Engineer: The target is a tetratricopeptide repeat protein from Clostridium sporogenes.

Target sequence: MHIKRTYIYIELLEKIIKIDESDEYLYEEIINGYILLKEFKKAIEYCNRYFEKFKKSEKPYLLIMKIYFINKNRTKFNKVLEKLKESNIILNKDSLNLIKFWLEGEI

Starting minibinder: ERSFADLLASLGNYPPLQRLLRALERGEPVDGFSDDEIDEPLDELRGAFAHVIRHSRDPAVIDEFKALVRKIARL

Predicted complex (target, then binder):
């Protein structure tokens, strides 16, 4: 991983998202970029913006759960999982399997 | 093409950046580029981004720029 090139990539995406706020892919790429850089505060901030823009998408829930899994924060991981359950979003098979994988890991 | 050509013009005439961007557009491997041949043009792109934002109200130009930036992720 080239750290400098990853920061340049994210910076470019951040400028684009200011003029195209409805492109869901931009949120996913920025969040994943900050996760790779271990910039978890910034990744969470973008997850919150993603929640506000795409309330029916399961992806921001999974991304913030991934962050809390990496950080071994069981309390906040479980809080997000409960919010996902309350959202009534129908999860696809891959998303369910990913959640099961995280739950079976010693979080 | 016209939107991509407009984006290249808005970034100025910087041949190392144009060579990198054309290789990325064509899907060519960049393993023949040295680190400087990648990093220096990327630094210039960051510096030119204010110009791109000023000229990016056209959705077609925005879509082409997004496609370009996604290709940079391969680096």
């Amino acid at each position: 991983m080239h750290i400098k090139r990853t920061y340049i990539y994210i910076e470019l995406l951040e400028k684009i998202i200011k003029i195209d706020e409805s492109d869901e892919y931009l949120y996913e790429e920025i969040i994943n970029g900050y996760i790779l850089l271990k910039e978890f505060k910034k990744a969470i901030e973008y997850c919150n913006r993603y929640f506000e823009k795409f309330k029916k998408s399961e992806k921001p829930y999974l991304l913030i759960m991934k962050i809390y899994f990496i950080n071994k924060n069981r309390t906040k991981f479980n809080k997000v999982l409960e919010k996902l359950k309350e959202s009534n979003i129908i999860l696809n098979k891959d998303s369910l399997n990913l959640i099961k994988f995280w739950l079976e890991g010693e979080i | 093409e016209r939107s991509f050509a407009d984006l290249l013009a808005s970034l100025g005439n910087y041949p190392p950046l144009q060579r990198l961007l054309r290789a990325l557009e064509r899907g060519e491997p960049v393993d023949g580029f040295s680190d400087d041949e990648i990093d220096e043009p990327l630094d210039e792109l960051r510096g030119a981004f204010a110009h791109v934002i000023r000229h990016s109200r056209d959705p077609a130009v925005i879509d082409e720029f997004k496609a370009l930036v996604r290709k940079i992720a391969r680096l």

Analyst: All structures and effects on binding here are computed estimates, untested by experiment.

Engineer: The binder's Arg46, in helix 3, rests against the target's Ile8 and Glu11 and forms a salt bridge with the latter. Is R46L predicted to harm or help the complex?

Analyst: To harm it, so the starting design remains the running best. The variant has no reliable modelled pose. Leucine cannot pair with the target's Glu11, which may matter in this setting.

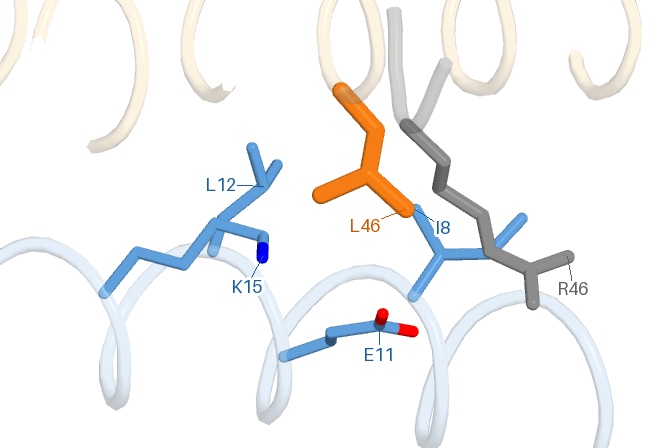
R46L near the target's Ile8, Glu11, Leu12 and Lys15, with the old side chain gray, the new one orange and target residues blue. Here and below, any dashes link polar atoms that lie close in one sampled model; the text goes by what most predictions agree on, which may be fewer bonds.

Engineer: In the same helix, Asp35 pairs with the target's Arg5, Leu45 touches its Leu12, and Phe49 lies against its Leu12, Lys15 and Ile16. With D35T, L45I and F49Y, would the complex be more or less stable?

Analyst: Less stable, by prediction, and the edits are dropped. No dependable pose emerges, and the cost cannot be divided among the three.

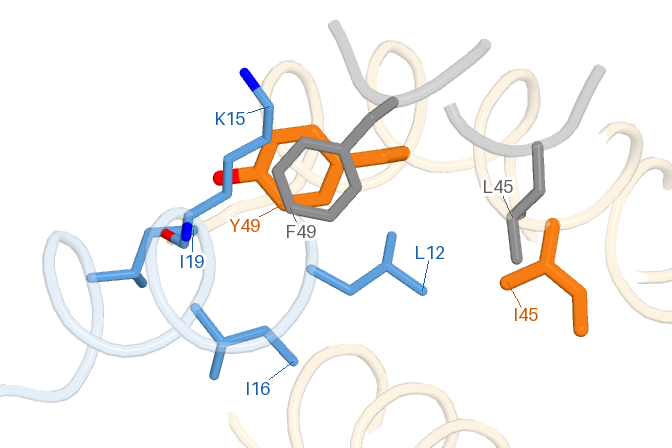
F49Y and L45I beside the target's Leu12, Lys15, Ile16 and Ile19.

Engineer: D35P alone replaces that partner of the target's Arg5. My colleague expects poorer binding than the running best. Do the predictions agree?

Analyst: Yes, predicted binding is weaker, so aspartate stays. The pose is uncertain, but proline removes the charge and a backbone hydrogen-bond donor, and may disturb helix 3.

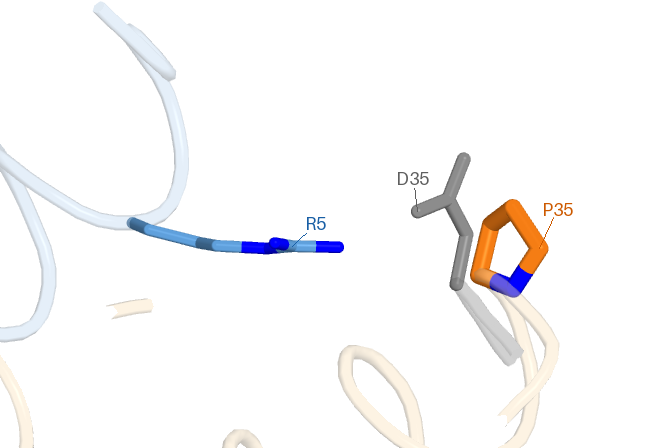
D35P beside the target's Arg5.

Engineer: The binder's Asp43, also in helix 3, forms a salt bridge with the target's Lys4. Does predicted binding survive D43L intact?

Analyst: Yes, and it improves greatly, making this the running best. Leu43 packs against the target's Ile8. The binder's Leu42 and Arg46 shift onto the target's Leu12, leaving its Arg5 and Ile8 respectively, while Phe49 trades the target's Leu12 for its Ile19. Covering nonpolar surface is probably worth more here than an exposed charge pair, which competes with water.

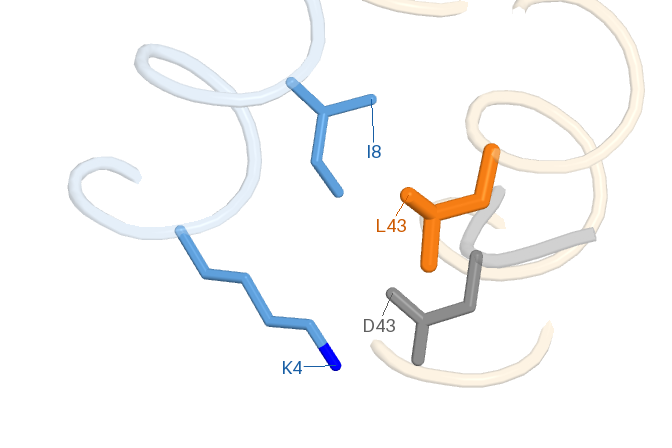
D43L with the target's Lys4 and Ile8.

Engineer: The binder's Asp39 pairs with the target's Arg5, Leu42 contacts its Ile8 and Leu12, and Phe49 covers its Lys15, Ile16 and Ile19. Is predicted binding worse or better with D39M, L42Y and F49Y?

Analyst: Far worse, so none is kept. The variant finds no convincing pose. Lost polar contact, extra bulk or hydroxyls against nonpolar surface could each contribute.

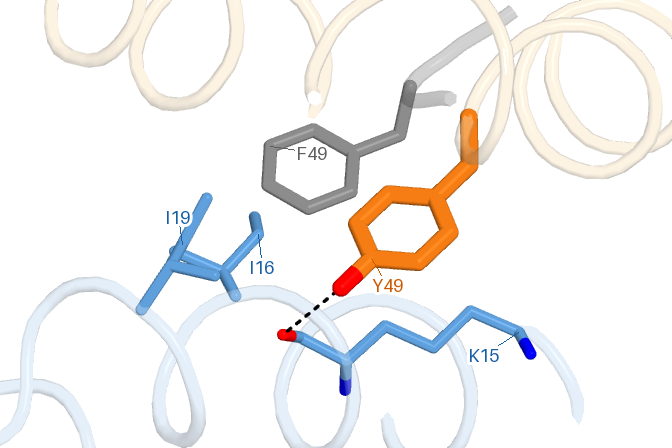
F49Y with the target's Lys15, Ile16 and Ile19.

Engineer: Take D35E, L43I and L45F. The binder's Asp35 pairs with the target's Arg5, Leu43 sits on its Ile8, and Leu45 only grazes its Leu12. Is the predicted effect harmful or helpful?

Analyst: Very harmful, and the running best stands. Glu35 keeps the salt bridge and adds a hydrogen bond to the target's His2, and Phe45 packs against its Leu12. However, Ile43 touches the target's Lys4 instead of Ile8, and the binder's Phe49 leaves the target's Ile19. Undoing those nonpolar contacts may outweigh the gains, though no edit is isolated.

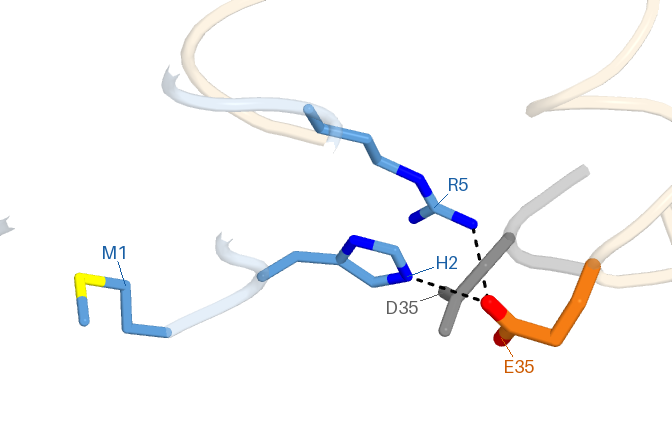
D35E near the target's Met1, His2 and Arg5.

Engineer: In helix 4, the binder's Ala73 sits against the target's Tyr9. Would A73L make the complex more or less stable?

Analyst: Much less stable in the prediction, so alanine stays. Leu73 still touches that tyrosine, but the binder's Leu42, Phe49 and Arg74 lose the target's Leu12, Ile19 and Tyr25, respectively, despite new contacts elsewhere. A larger side chain probably pushes the binder out of position.

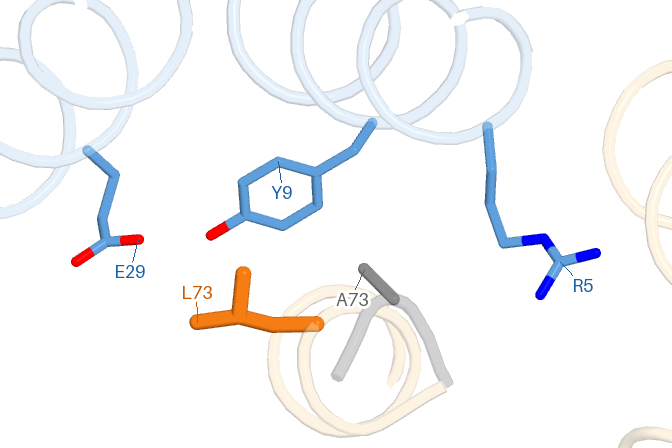
A73L among the target's Arg5, Tyr9 and Glu29.

Engineer: F49I replaces the binder's ring over the target's Lys15, Ile16 and Ile19. Should I believe a colleague who expects poorer binding?

Analyst: Yes, predicted binding falls sharply, and phenylalanine stays. There is no trustworthy pose to inspect. Isoleucine is hydrophobic too, but may be too short to span this patch.

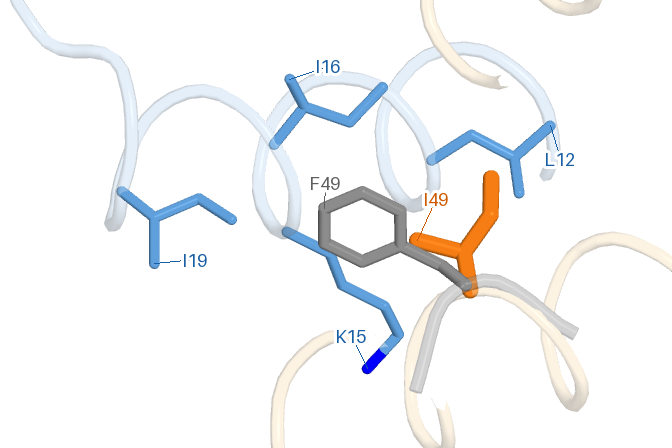
F49I near the target's Leu12, Lys15, Ile16 and Ile19.

Engineer: The binder's Leu43 covers the target's Ile8, and Phe65 in helix 4 covers its Leu12 and Ile16. Lys66 lies along the target's Ile16 and Leu26 and pairs with its Asp20 and Asp23. Does predicted binding withstand L43W, F65W and K66M?

Analyst: No, it weakens greatly, and all are discarded. The pose is unresolved. Methionine cannot form lysine's salt bridges, and the tryptophans may crowd the interface, but these effects are inseparable here.

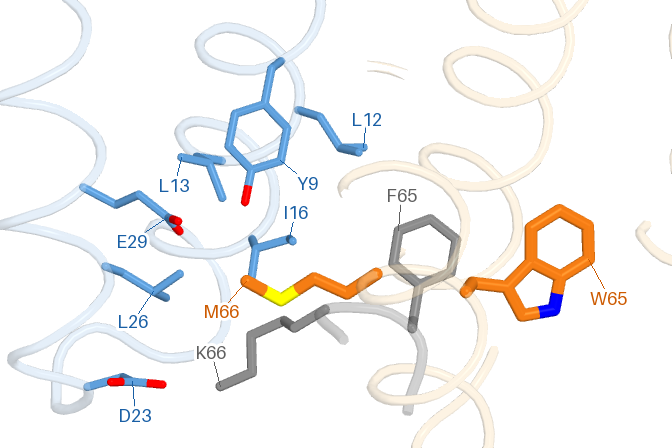
K66M and F65W with target residues including Leu12, Ile16, Asp23 and Leu26.

Engineer: Back at the binder's Ala73, against the target's Tyr9, is predicted binding worse or better with A73I?

Analyst: Far worse, so it is not adopted. Ile73 touches the target's Tyr9, Leu13 and Glu29, yet the same three contacts vanish as with leucine. Extra local contact apparently comes at the expense of the overall fit.

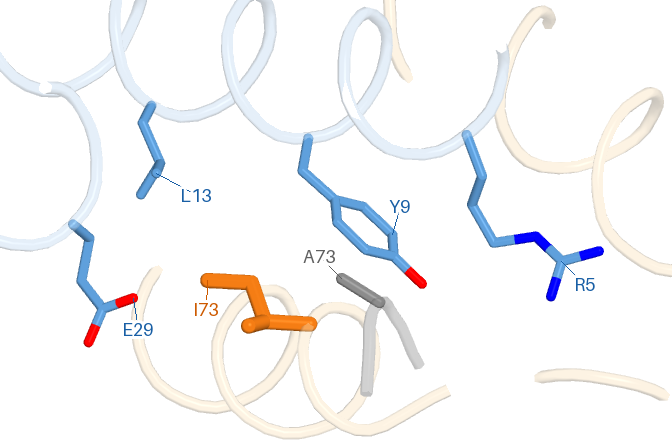
A73I among the target's Arg5, Tyr9, Leu13 and Glu29.

Engineer: The binder's Ile53 touches the target's Ile19, Lys66 pairs with its Asp20 and Asp23, and Arg74 bonds to its Tyr25 and Glu29. Are I53T, K66R and R74H predicted to harm or help?

Analyst: To harm it badly, leaving the running best unchanged. No pose is credible. Arginine retains lysine's charge, but threonine offers less nonpolar surface, and histidine is shorter than arginine and mostly neutral. Any of the three could be responsible.

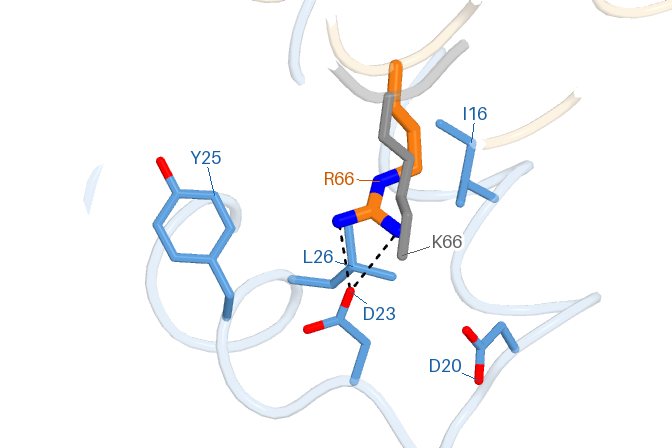
K66R with the target's Ile16, Asp20, Asp23, Tyr25 and Leu26.

Engineer: The binder's Asp35 pairs with the target's Arg5, Leu42 contacts its Ile8 and Leu12, and Leu45 brushes its Leu12. Would D35N, L42I and L45N raise or lower stability?

Analyst: Lower it greatly, by prediction, so they are set aside. The variant lacks a reliable pose. Isoleucine and asparagine both favor helices less than leucine does, so helix 3 may suffer, though that is only an inference.

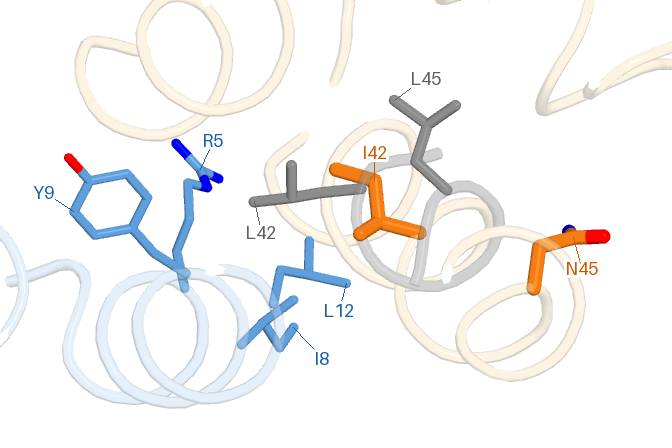
L42I and L45N near the target's Arg5, Ile8, Tyr9 and Leu12.

Engineer: The binder's Arg46 now pairs with the target's Glu11 and touches its Leu12. My colleague thinks R46Y binds more poorly. Is that the prediction?

Analyst: Yes, much more poorly, so arginine stays. Tyr46 lies against the target's Glu11, Leu12 and Lys15, but the salt bridge is gone and the binder's Leu42 loses the target's Leu12. The rigid ring may fit awkwardly; the contacts do not settle the cause.

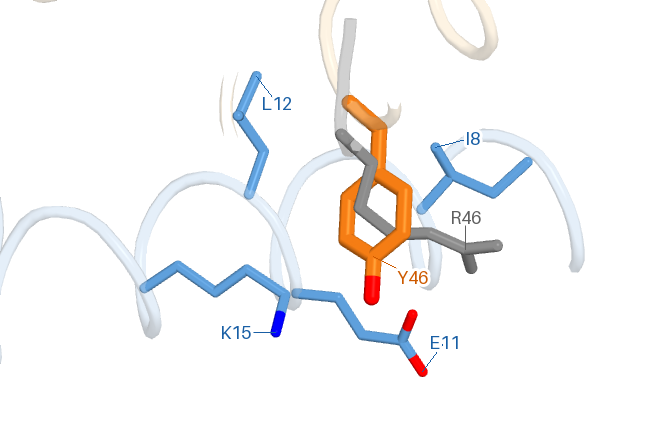
R46Y with the target's Ile8, Glu11, Leu12 and Lys15.

Engineer: The binder's Leu45 and terminal Leu75 just skim the target's Leu12 and Arg5, respectively, while Ala73 meets its Tyr9. Does predicted binding hold up with L45I, A73V and L75F?

Analyst: No, it drops steeply, and none is retained. Ile45 and Phe75 make no consistent target contact. Val73 still meets the tyrosine, but the binder's Leu42 again loses the target's Leu12. That resembles the other enlargements of Ala73, without proving valine is the cause.

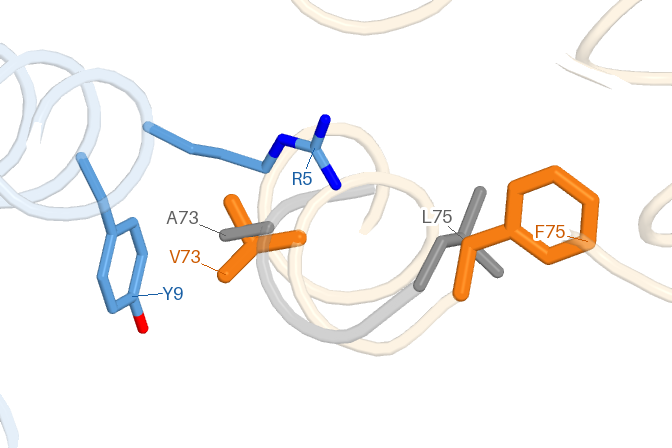
A73V and L75F near the target's Arg5 and Tyr9.

Engineer: The binder's Asp35 and Asp39 both pair with the target's Arg5, while Ala50 in helix 3 has no lasting contact. Is predicted binding worse or better with D35Q, D39N and A50D?

Analyst: Better, and this becomes the running best. Both amides hydrogen-bond to the target's Arg5, with Gln35 also bonding to its His2 and Asn39 packing against its Ile8. Asp50 forms a salt bridge with the target's Lys15, and the binder's Arg70 gains one with its Glu29, though Arg74 loses the target's Tyr25. Neutral partners apparently can serve the target's Arg5, but the credit belongs to the set.

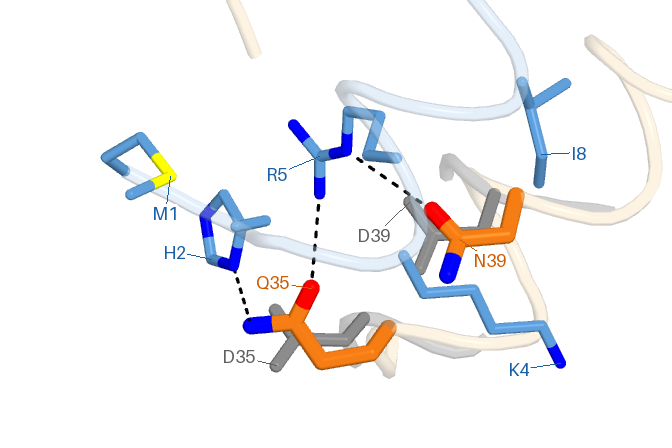
D39N and D35Q near the target's Met1, His2, Lys4, Arg5 and Ile8.

Engineer: Here the binder's Leu42 contacts the target's Arg5 and Ile8. Is L42V predicted to be harmful or helpful?

Analyst: Very harmful, so leucine stays. Val42 touches the same residues, and the only loss is the binder's Arg70 leaving the target's Tyr9. That hardly explains so large an effect; valine may fill the space less well or destabilize the helix.

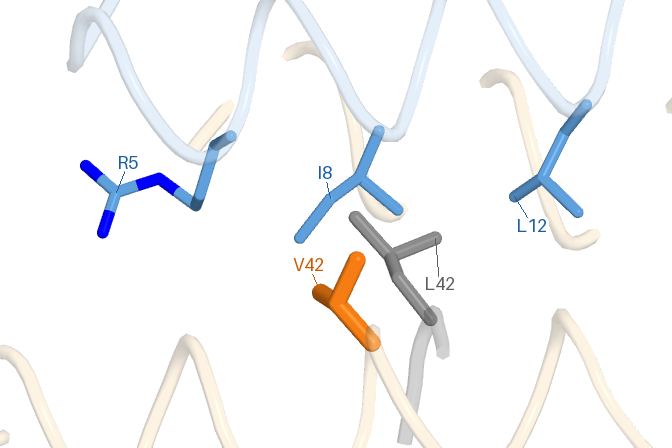
L42V with the target's Arg5, Ile8 and Leu12.

Engineer: The binder's Gln35 bonds to the target's His2 and Arg5, Arg46 pairs with its Glu11 and touches its Leu12, and Phe49 covers its Lys15, Ile16 and Ile19. Would Q35D, R46L and F49W make the complex more or less stable?

Analyst: More stable, by prediction, so all three are kept. Asp35 restores a salt bridge to the target's Arg5, Leu46 packs against its Glu11, Leu12 and Lys15, and Trp49 covers the same residues as phenylalanine. The binder's Arg74 regains the target's Tyr25, while Asp50 loses its salt bridge and Arg70 loses some packing. Leu46 may now complete a nonpolar strip with Leu43 and Trp49. R46L alone hurt the starting design, so context seems to matter, though its own contribution here is unknown.

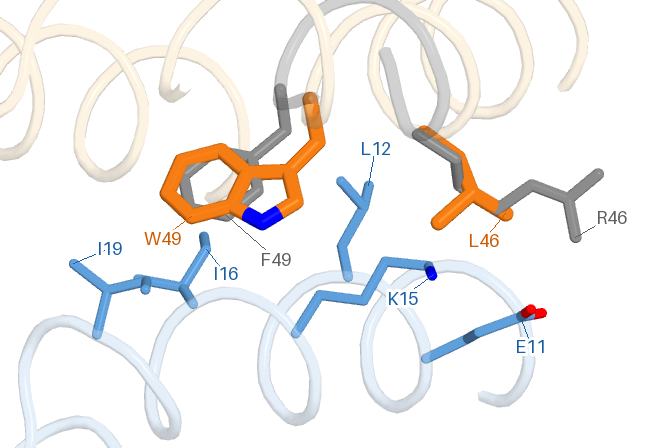
F49W and R46L with the target's Glu11, Leu12, Lys15, Ile16 and Ile19.

Engineer: Which design is best overall?

Analyst: That last variant, carrying D39N, D43L, R46L, F49W and A50D. It has a confidently modelled interface and is predicted to bind far better than the start.

Final sequence: ERSFADLLASLGNYPPLQRLLRALERGEPVDGFSDDEINEPLLELLGAWDHVIRHSRDPAVIDEFKALVRKIARL

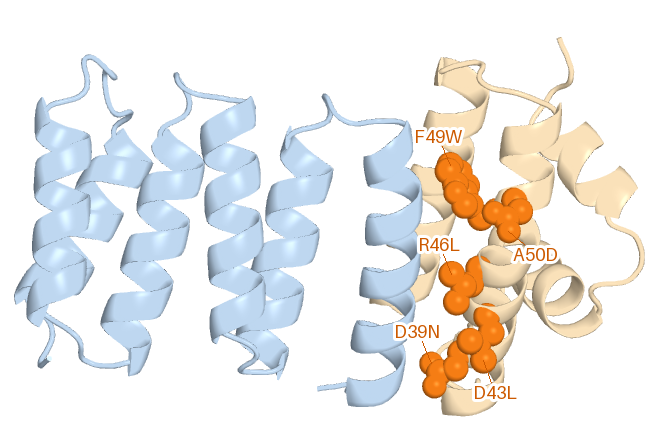
The final complex, with the target pale blue, the binder pale orange and side chains that differ from the start as orange spheres.

Engineer: What does this target want from a binder?

Analyst: The predictions favor nonpolar cover along the target's Ile8, Leu12, Ile16 and Ile19. In the binder, that means leucine at 42 and 43, a large aromatic at 49, and support from Ile53, Phe65 and Val69. Leu43 is the clearest single gain, while Leu46 is favored only alongside other edits.

Polar contacts frame that strip. The binder's Asp35 and Asn39 engage the target's Arg5, Lys66 pairs with its Asp20 and Asp23, and Arg74 reaches its Tyr25 and Glu29, although these latter two binder positions change only in combinations.

The predictions favor keeping the binder's Ala73 small against the target's Tyr9, and avoiding proline at 35, valine at 42, tyrosine at 46 and isoleucine at 49. Added contacts appear to help only when the rest of the interface stays well seated.